# Designing a minibinder against a flavodoxin domain-containing protein

The target is a flavodoxin domain-containing protein from Evtepia sp.

Target sequence: MKQPILVTYRSVTGFTQQYAQWIAEALGGACRPLADLSKDDMAAYGTVIFGGRFHAGSVDGLKQAKALAAACQVPRFLVFATGATPAAAQDQIAAAWAANLTPEEAARIPHFYFPGGLRYEAMPLGDKLMMKAFSAMLRRKKNKTPDEQAMAEAITASYDLSAREHIAPLVDCVTGME

Starting binder: DIFFEIFKRMLEELDEEEFRDFLRELYPEIRDDLDPEDLEEFKEIYRSGDPEAFPEFMRRLERRQ

Folding the sequences together gives this model.
């Protein structure tokens, strides 16, 4: 019998949840929100995969997921993050992981980034206010860099960069096909 | 995420008067969405003219869920 796999997630606008569902389907695992887990639920699984979004410098729910995995002595723990950052922005993604994992954790915990997007219709008010402030600042700036100009145009509407095929490196890692 | 870090860099480019002008421009877009305590804090930041207080204020609003 294969050890069971749990994919758990903290999602606000749905991108992380979608990736968690795709991963669970690919691996034949359970898919449950982090908020629905009790303190002992992870103990039933040989592999736990946690997903959260990059938000204001942190991966939502990562601290709680790490604590639960440690308390349940989960043999194999992996993480992924989603965000509005394009996958090409590798330096920014690496810096974000360095802010969320110690060097020891980064060496021990496999971690992956999957681009999501912006979904204004699902944003909490605080996120919308931040986007209003950012948009106002971009409008004021007269000499935008090409990246700033591209961003000013991109944030005018919701967008979705997610794709099922992005999960392959994580699936290969779990199945040993790297 | 990338938006917050870019926002911080852009704020650092403003002098005190430009920062106040930015807040004056932003205020009507957000005032109806702020509770009274947050609105008073916004006004205190405006009066101080200190751009270093504003990123953390916005981060707190963003983290409310």
């Amino acid at each position: 019998m294969k050890q069971p796999i749990l994919v758990t997630y903290r999602s606000v606008t749905g991108f992380t949840q979608q990736y968690a569902q795709w991963i669970a389907e690919a691996l034949g695992g359970a898919c449950r929100p982090l908020a629905d887990l009790s303190k002992d639920d992870m103990a039933a699984y040989g592999t736990v995969i946690f997903g959260g979004r990059f938000h204001a410098g942190s991966v939502d729910g990562l601290k709680q997921a790490k604590a639960l995995a440690a308390a349940c002595q989960v043999p194999r723990f992996l993480v992924f993050a989603t965000g509005a950052t394009p996958a090409a922005a590798q330096d920014q993604i690496a810096a974000a992981w360095a802010a969320n994992l110690t060097p020891e954790e980064a060496a021990r915990i496999p971690h992956f980034y999957f681009p999501g997007g912006l979904r204004y219709e699902a944003m909490p008010l605080g996120d919308k206010l931040m986007m209003k402030a950012f948009s106002a600042m971009l409008r004021r700036k007269k000499n935008k860099t090409p990246d700033e100009q591209a961003m000013a145009e991109a944030i005018t509407a919701s967008y979705d960069l997610s794709a099922r095929e992005h999960i392959a490196p994580l699936v290969d890692c779990v199945t040993g096909m790297e | 995420d990338i938006f917050f870090e870019i926002f911080k860099r852009m704020l650092e480019e403003l002098d005190e008067e430009e920062f106040r002008d930015f807040l004056r421009e932003l205020y009507p877009e957000i005032r109806d969405d702020l509770d009274p305590e947050d609105l008073e804090e916004f006004k205190e930041i405006y009066r101080s003219g200190d751009p270093e207080a504003f990123p953390e204020f916005m981060r707190r609003l963003e983290r409310r869920q």

All structures here are computer models of the complex, and all binding outcomes are predictions drawn from them rather than measurements.

## Round 1: F3Y/I6N/F22Y

In binder helix 1, F3 packs against target A84, L118, M131, F134, M151 and I155, and I6 against F134 and M151. In helix 2, F22 rests on target A136, M137 and R140.

With these substitutions, the starting design is predicted to be far outperformed, so this variant becomes the reference, the best design so far. Y3 hydrogen-bonds to target Y159, Y22 bonds to the A133 backbone, and N6 keeps the isoleucine's partners. The tyrosines plausibly add polar anchors while preserving most ring packing, though no substitution is tested alone.

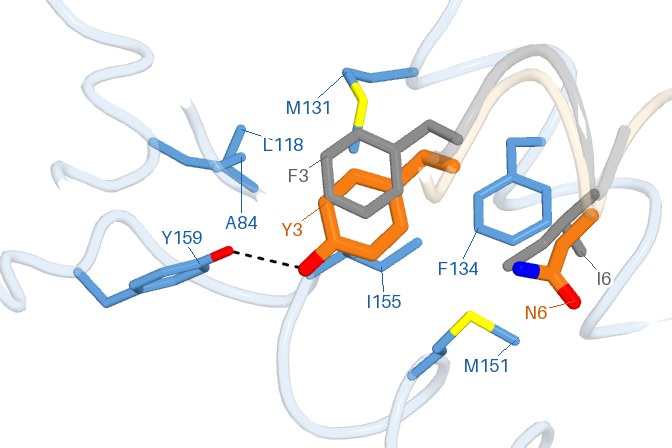
F3Y and I6N near target F134, M151 and Y159, with old side chains gray, new ones orange and target residues blue. Each close-up shows one of several predicted models, with close polar atoms joined by dashes; a bond that most other predictions lack is treated as absent in the text.

## Round 2: D1S/E29A/L61Q

Binder D1 has no steady target contact. E29, in helix 2, bonds to the target K132 backbone and forms a salt bridge with R139, while L61, in helix 4, grazes G126 and L129.

In silico, the set should lower affinity sharply, and it is dropped. S1 brushes target H55 through G57 and Q61 packs on L129, but the R139 bridge and binder Y3's bond to Y159 disappear. Either loss could contribute.

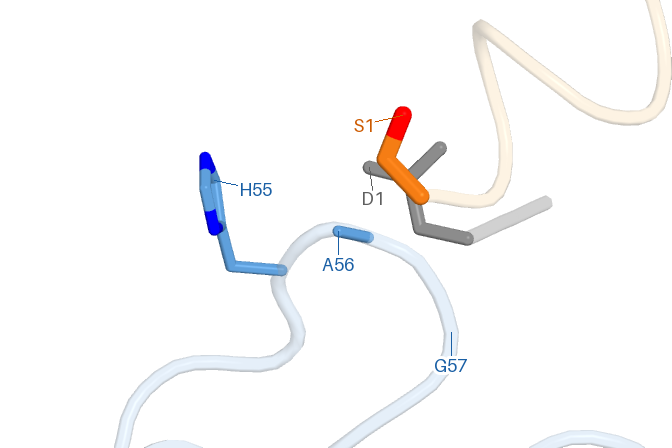
D1S near target H55, A56 and G57, with the old binder overlaid on the new pose.

## Round 3: Y3L

Binder Y3 sits among target L118, M131, F134, M151 and I155, bonded to Y159.

The predicted effect of Y3L is much weaker binding, so tyrosine stays. Leucine retains only F134 and M151. It is hydrophobic, but apparently too short to fill this pocket, and it has no hydroxyl for Y159.

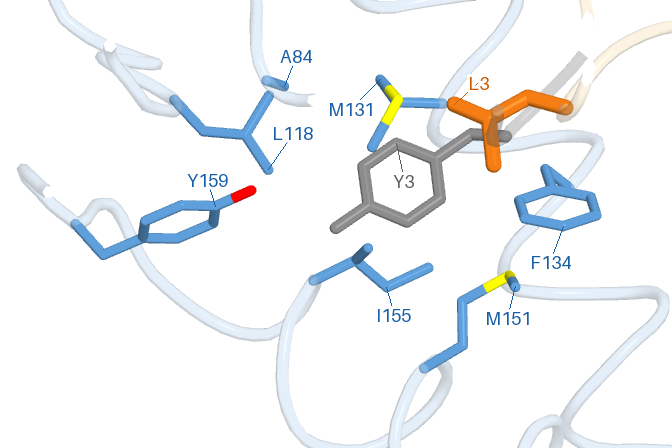
Y3L amid target L118, M131, F134, M151, I155 and Y159.

## Round 4: Y3R

The same binder tyrosine, with its hydrophobic neighbors and bond to target Y159, now becomes arginine.

The reference is predicted to remain by far the better binder. R3 also reaches only target F134 and M151, and binder N6 loses its packing. Length alone seems insufficient: a flexible, charged chain is a poor substitute for a ring in a greasy pocket.

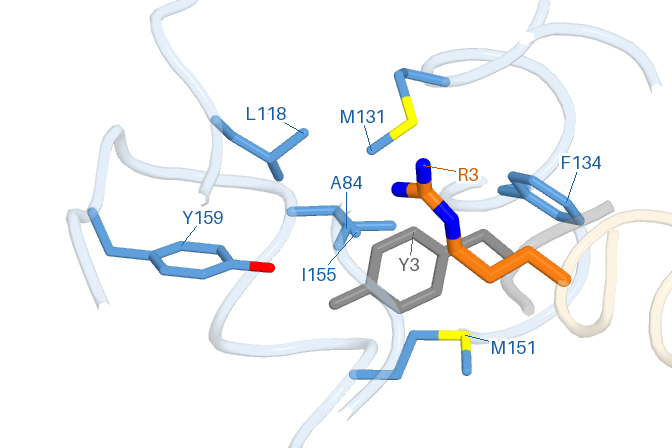
Y3R amid target L118, M131, F134, M151, I155 and Y159.

## Round 5: E25M/L26I/R59Q

In binder helix 2, E25 forms a salt bridge with target R140 and L26 touches A133. R59, in helix 4, lies against target A56.

In silico, these substitutions should leave affinity about the same, and the reference stands. M25 packs on target A136 and R140, while I26 and Q59 make only glancing contacts. The new packing may offset the lost bridge.

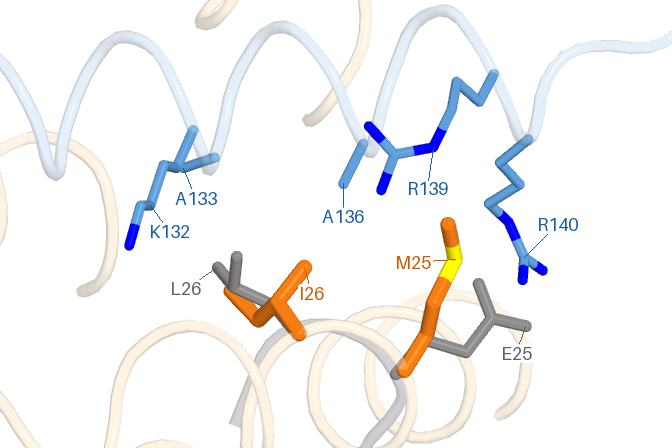
E25M and L26I beside target A133, A136 and R140.

## Round 6: F7L

Binder F7, in helix 1, covers target M130, A133, F134 and M137.

Binding is expected to get weaker, so phenylalanine stays. L7 keeps all but M130, and binder Y3 loses its bond to target Y159. The phenyl ring's shape may help seat the whole helix.

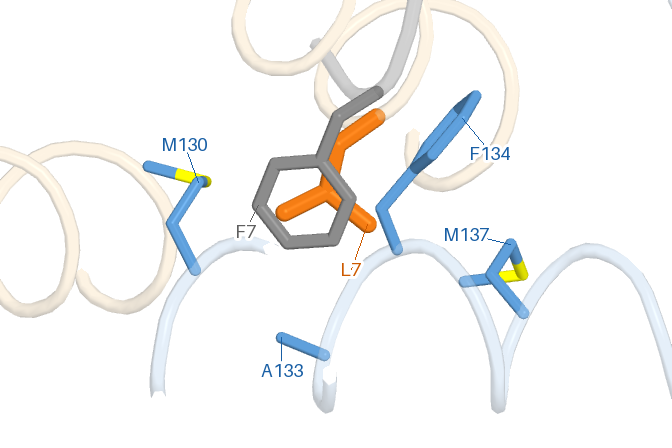
F7L against target M130, A133, F134 and M137.

## Round 7: I2Y

Binder I2, at the start of helix 1, touches only target Q92.

With I2Y, the reference is predicted to be outperformed, and the substitution is carried forward. Y2 spreads across target T85, P86, Q92 and M151, while binder Y3 regains A84. The broad ring probably covers surface that isoleucine cannot reach.

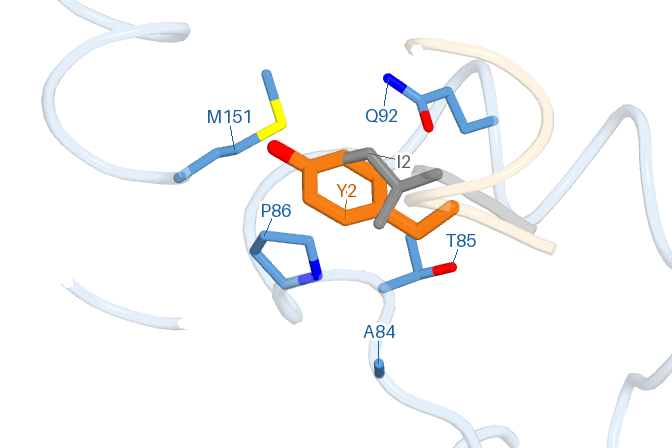
I2Y near target T85, P86, Q92 and M151.

## Round 8: D1Y/L11M/L26F

In the current reference, binder D1 packs on target H55 and A56 and hydrogen-bonds to the backbone of A56 and G57. L11, in helix 1, touches target M137, and L26 touches A133.

In silico, affinity should fall steeply, so none is kept. M11 holds M137 and F26 adds K132 and A136, but Y1 only skims the target loop. Losing the aspartate's hydrogen bonds is a plausible cause, although it is not isolated.

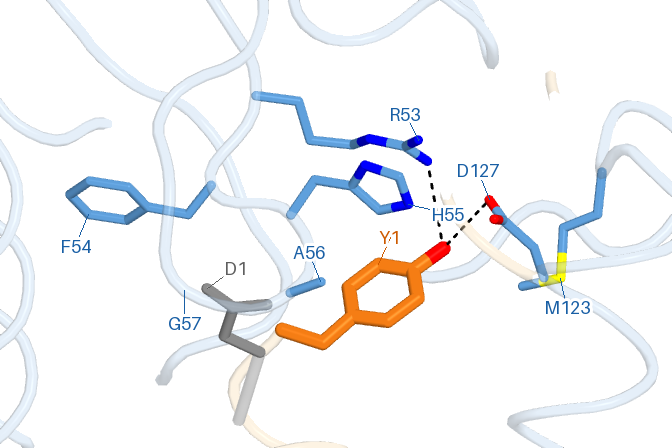
D1Y beside target F54, H55, A56 and G57.

## Round 9: Y2M/R9E/D21P

Binder Y2 covers target T85, P86, Q92 and M151. R9, in helix 1, pairs with target E148 near K141, and D21, in helix 2, hardly reaches R140.

The computed result is much weaker binding, and the reference is retained. M2 only brushes T85 and Q92, E9 has no steady contact, and P21 stays marginal. Lost ring packing, a charge reversal near E148 and a proline within a helix could each hurt.

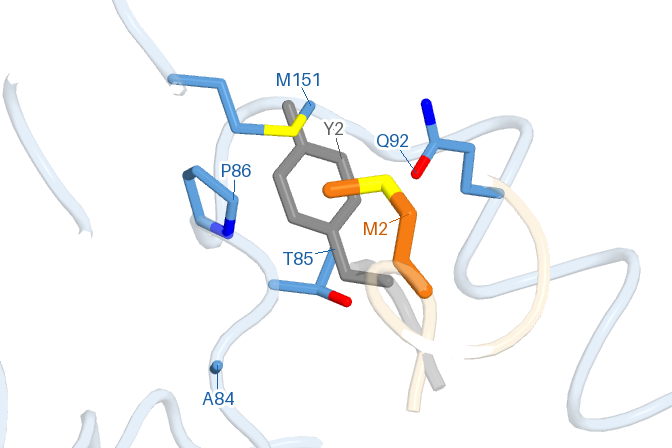
Y2M near target T85, P86, Q92 and M151.

## Round 10: D1I/E18W/L26F

Binder D1 bonds to the backbone of target A56 and G57. In helix 2, E18 grazes target R140 and L26 rests on A133.

The reference is expected to remain much the stronger binder. I1 packs on target F54 and H55, W18 on M137, and F26 on K132 and A136. However, the pose shifts, and the hydrogen bonds from binder positions 1 and 22 vanish. Added bulk may displace the binder; L26F also appears in round 8, so position 1 cannot take sole blame.

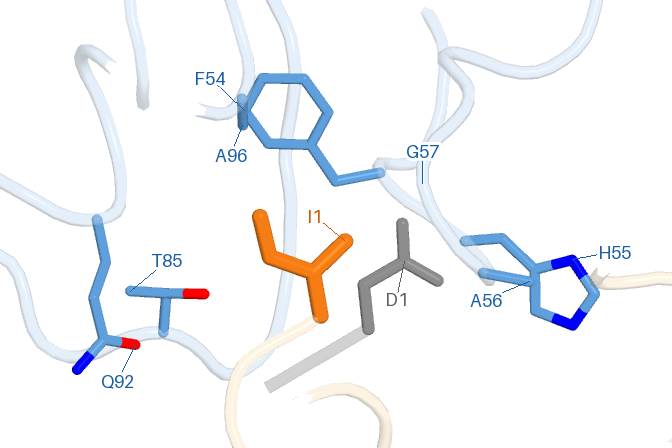
D1I beside target F54, H55, A56 and G57.

## Round 11: R59M/E62M/Q65S

In binder helix 4, R59 touches target A56, and E62 packs on M130 close to the like-charged D127. Terminal Q65 lies on target P124 and G126.

In silico, the set should raise affinity, and it becomes the reference. M62 keeps M130, S65 keeps P124, and M59 only brushes A56. Relief of repulsion with D127 is a reasonable explanation, but the substitutions share the credit.

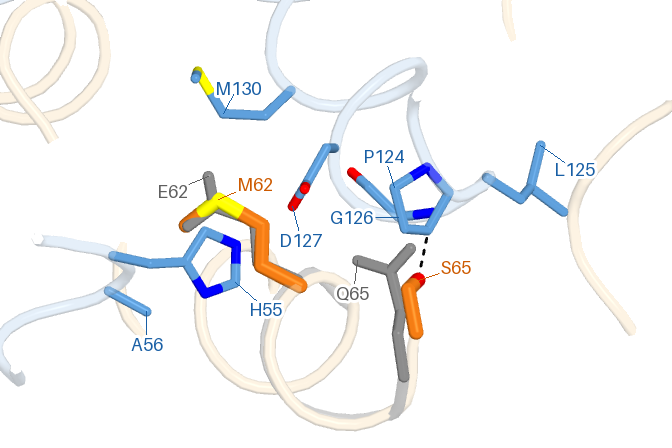
E62M and Q65S near target P124, G126, D127 and M130.

## Round 12: Y2N/Y3F/L26A

Binder Y2 spans target A84, T85, P86, Q92 and M151. Y3 fills its pocket and bonds to target Y159, and L26 touches A133.

Binding is predicted to become far weaker, so the set is discarded. F3 preserves the pocket packing without the hydrogen bond, while N2 and A26 scarcely reach the target. The losses fit a need for both tyrosines, without revealing what the Y3 hydroxyl alone is worth.

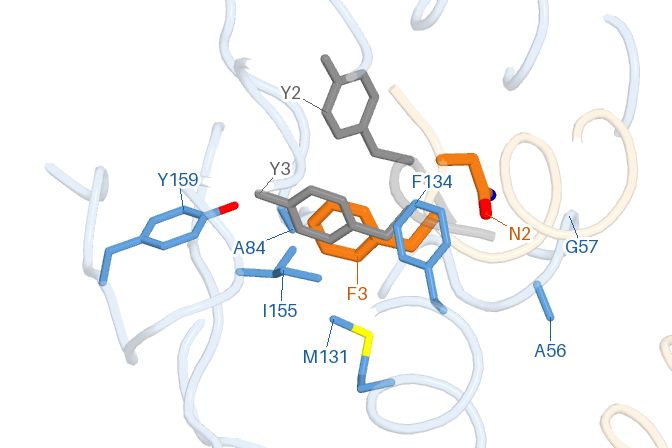
Y3F and Y2N near target A84, M131, F134, I155 and Y159.

## Round 13: M10L/E29L/F42Y

Binder M10, in helix 1, packs on target M137, L138, K141 and E148. E29 pairs with target R139, and F42, in helix 3, has no steady contact.

The reference is predicted to be roughly matched, and it stays. L10 trades E148 for F134, L29 makes only light contacts, and Y42 stays off the interface. The R139 bridge appears dispensable here, which argues against it alone explaining round 2.

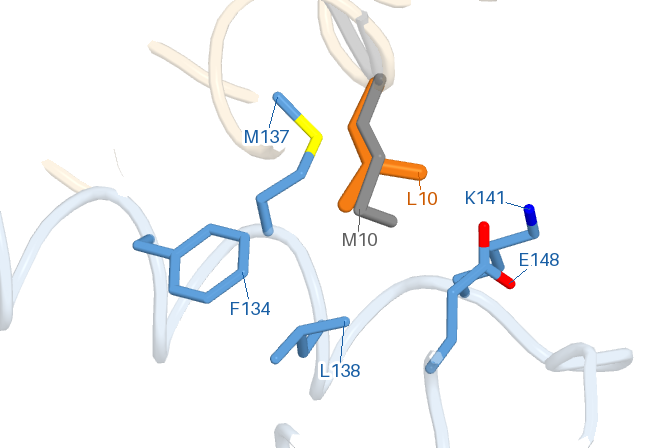
M10L among target F134, M137, L138, K141 and E148.

## Round 14: Y2E/E13I/E29Y

Binder Y2 covers the target patch around P86. E13, in helix 1, pairs with target K141 near E148, and E29 pairs with R139.

In silico, affinity should drop greatly, and nothing is carried forward. E2 and I13 lack steady contacts, while Y29 bonds to the target K132 backbone and reaches I155 and T156. Binder Y3 loses A84, L118 and M131, suggesting that helix 1 is partly unseated.

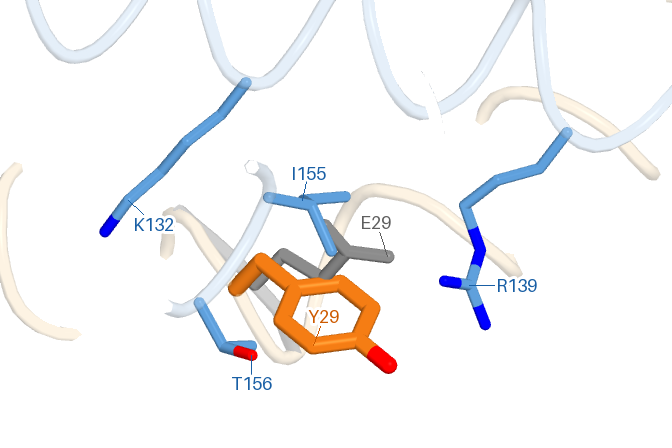
E29Y with target K132, R139, I155 and T156, the old binder overlaid on the new pose.

## Round 15: F7M/E18R/M62P

Binder F7 now packs on target A133, F134 and M137. E18 skims target R140, and M62 rests on M130.

The expected effect is weaker binding, so the reference holds. M7 keeps the ring's partners and adds M130, R18 remains peripheral, and P62 swaps M130 packing for a backbone bond with G126. The contacts give no clear cause, though proline may distort helix 4.

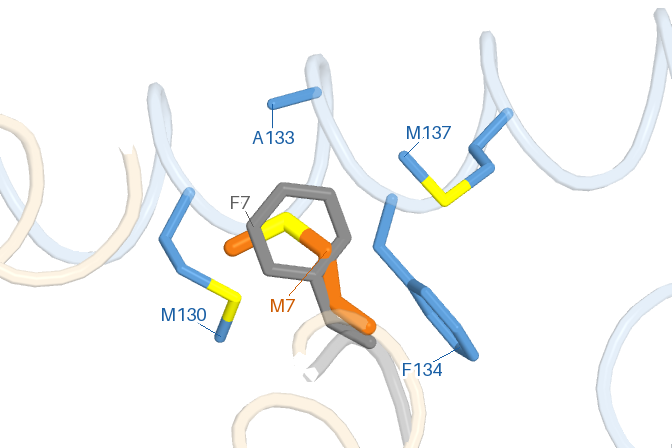
F7M against target M130, A133, F134 and M137.

## Round 16: F7W/E13K/Y22R

Binder F7 sits on target A133, F134 and M137, and E13 pairs with K141. Y22 bonds to the A133 backbone and covers A136, M137 and R140.

The reference is predicted to remain the better binder. W7 keeps the same partners, but K13 loses the bridge and R22 retains only the like-charged R140. Positive charge probably suits this basic stretch of the target poorly.

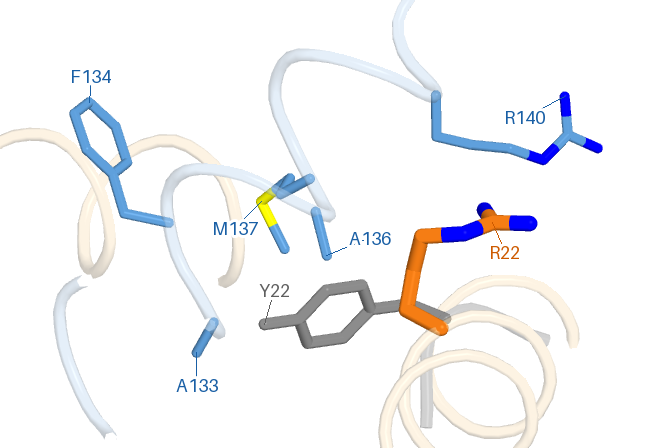
Y22R beside target A133, A136, M137 and R140.

## Round 17: L11V

Binder L11 touches only target M137.

In silico, L11V should not appreciably alter affinity, and leucine stays. V11 still reaches M137, so a smaller hydrophobic residue seems sufficient. Binder E13 loses its bridge to target K141 at no evident cost.

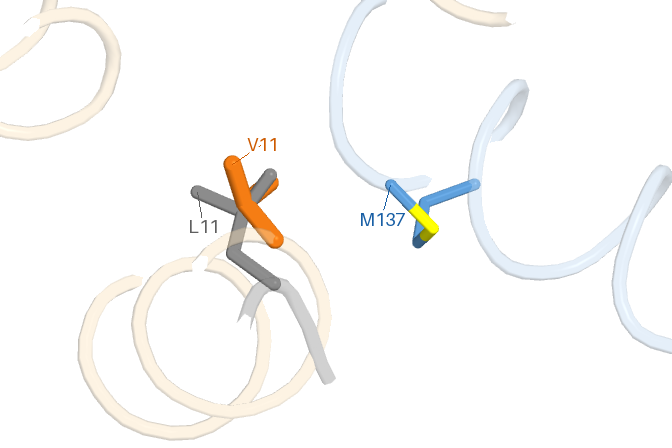
L11V beside target M137.

## The resulting design

The best design is the round 11 reference, carrying I2Y/F3Y/I6N/F22Y/R59M/E62M/Q65S. Its interface is modeled with confidence, and it is predicted to bind far better than the starting design.

Final binder: DYYFENFKRMLEELDEEEFRDYLRELYPEIRDDLDPEDLEEFKEIYRSGDPEAFPEFMMRLMRRS

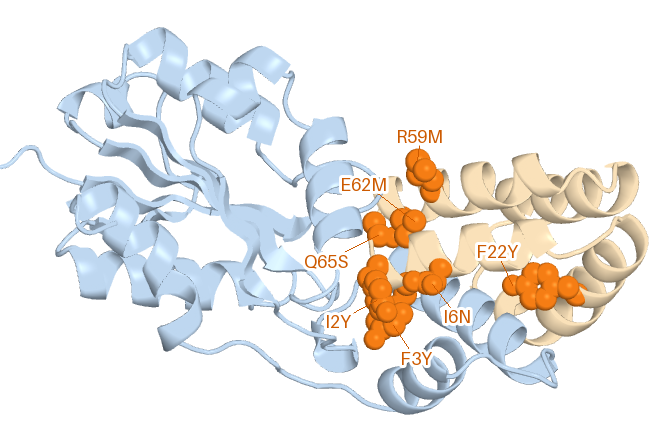
The final complex, with the target pale blue, the binder pale orange and side chains that differ from the start as orange spheres.

## What this target wants

The predictions favor aromatic rings along binder helix 1, with single substitutions giving the firmest evidence. Position 2 favors tyrosine over the target's T85/P86 patch. Position 3 favors tyrosine in the pocket lined by L118, M131, F134, M151 and I155, within reach of Y159. Position 7 favors phenylalanine against A133, F134 and M137.

Combined substitutions give more tentative support to aspartate at binder position 1 for the target's A56/G57 backbone, tyrosine at 22 near A133, and an uncharged residue such as methionine at 62 beside D127. Positions 10 and 11 accept other aliphatic side chains, and the salt bridges from 13, 25 and 29 each look expendable.

The models disfavor leucine or arginine at binder position 3 and leucine at 7. Sets that remove the ring at 2, put phenylalanine at 26, introduce helical prolines or place positive charge near target R140 and K141 also fare worse, and are best avoided.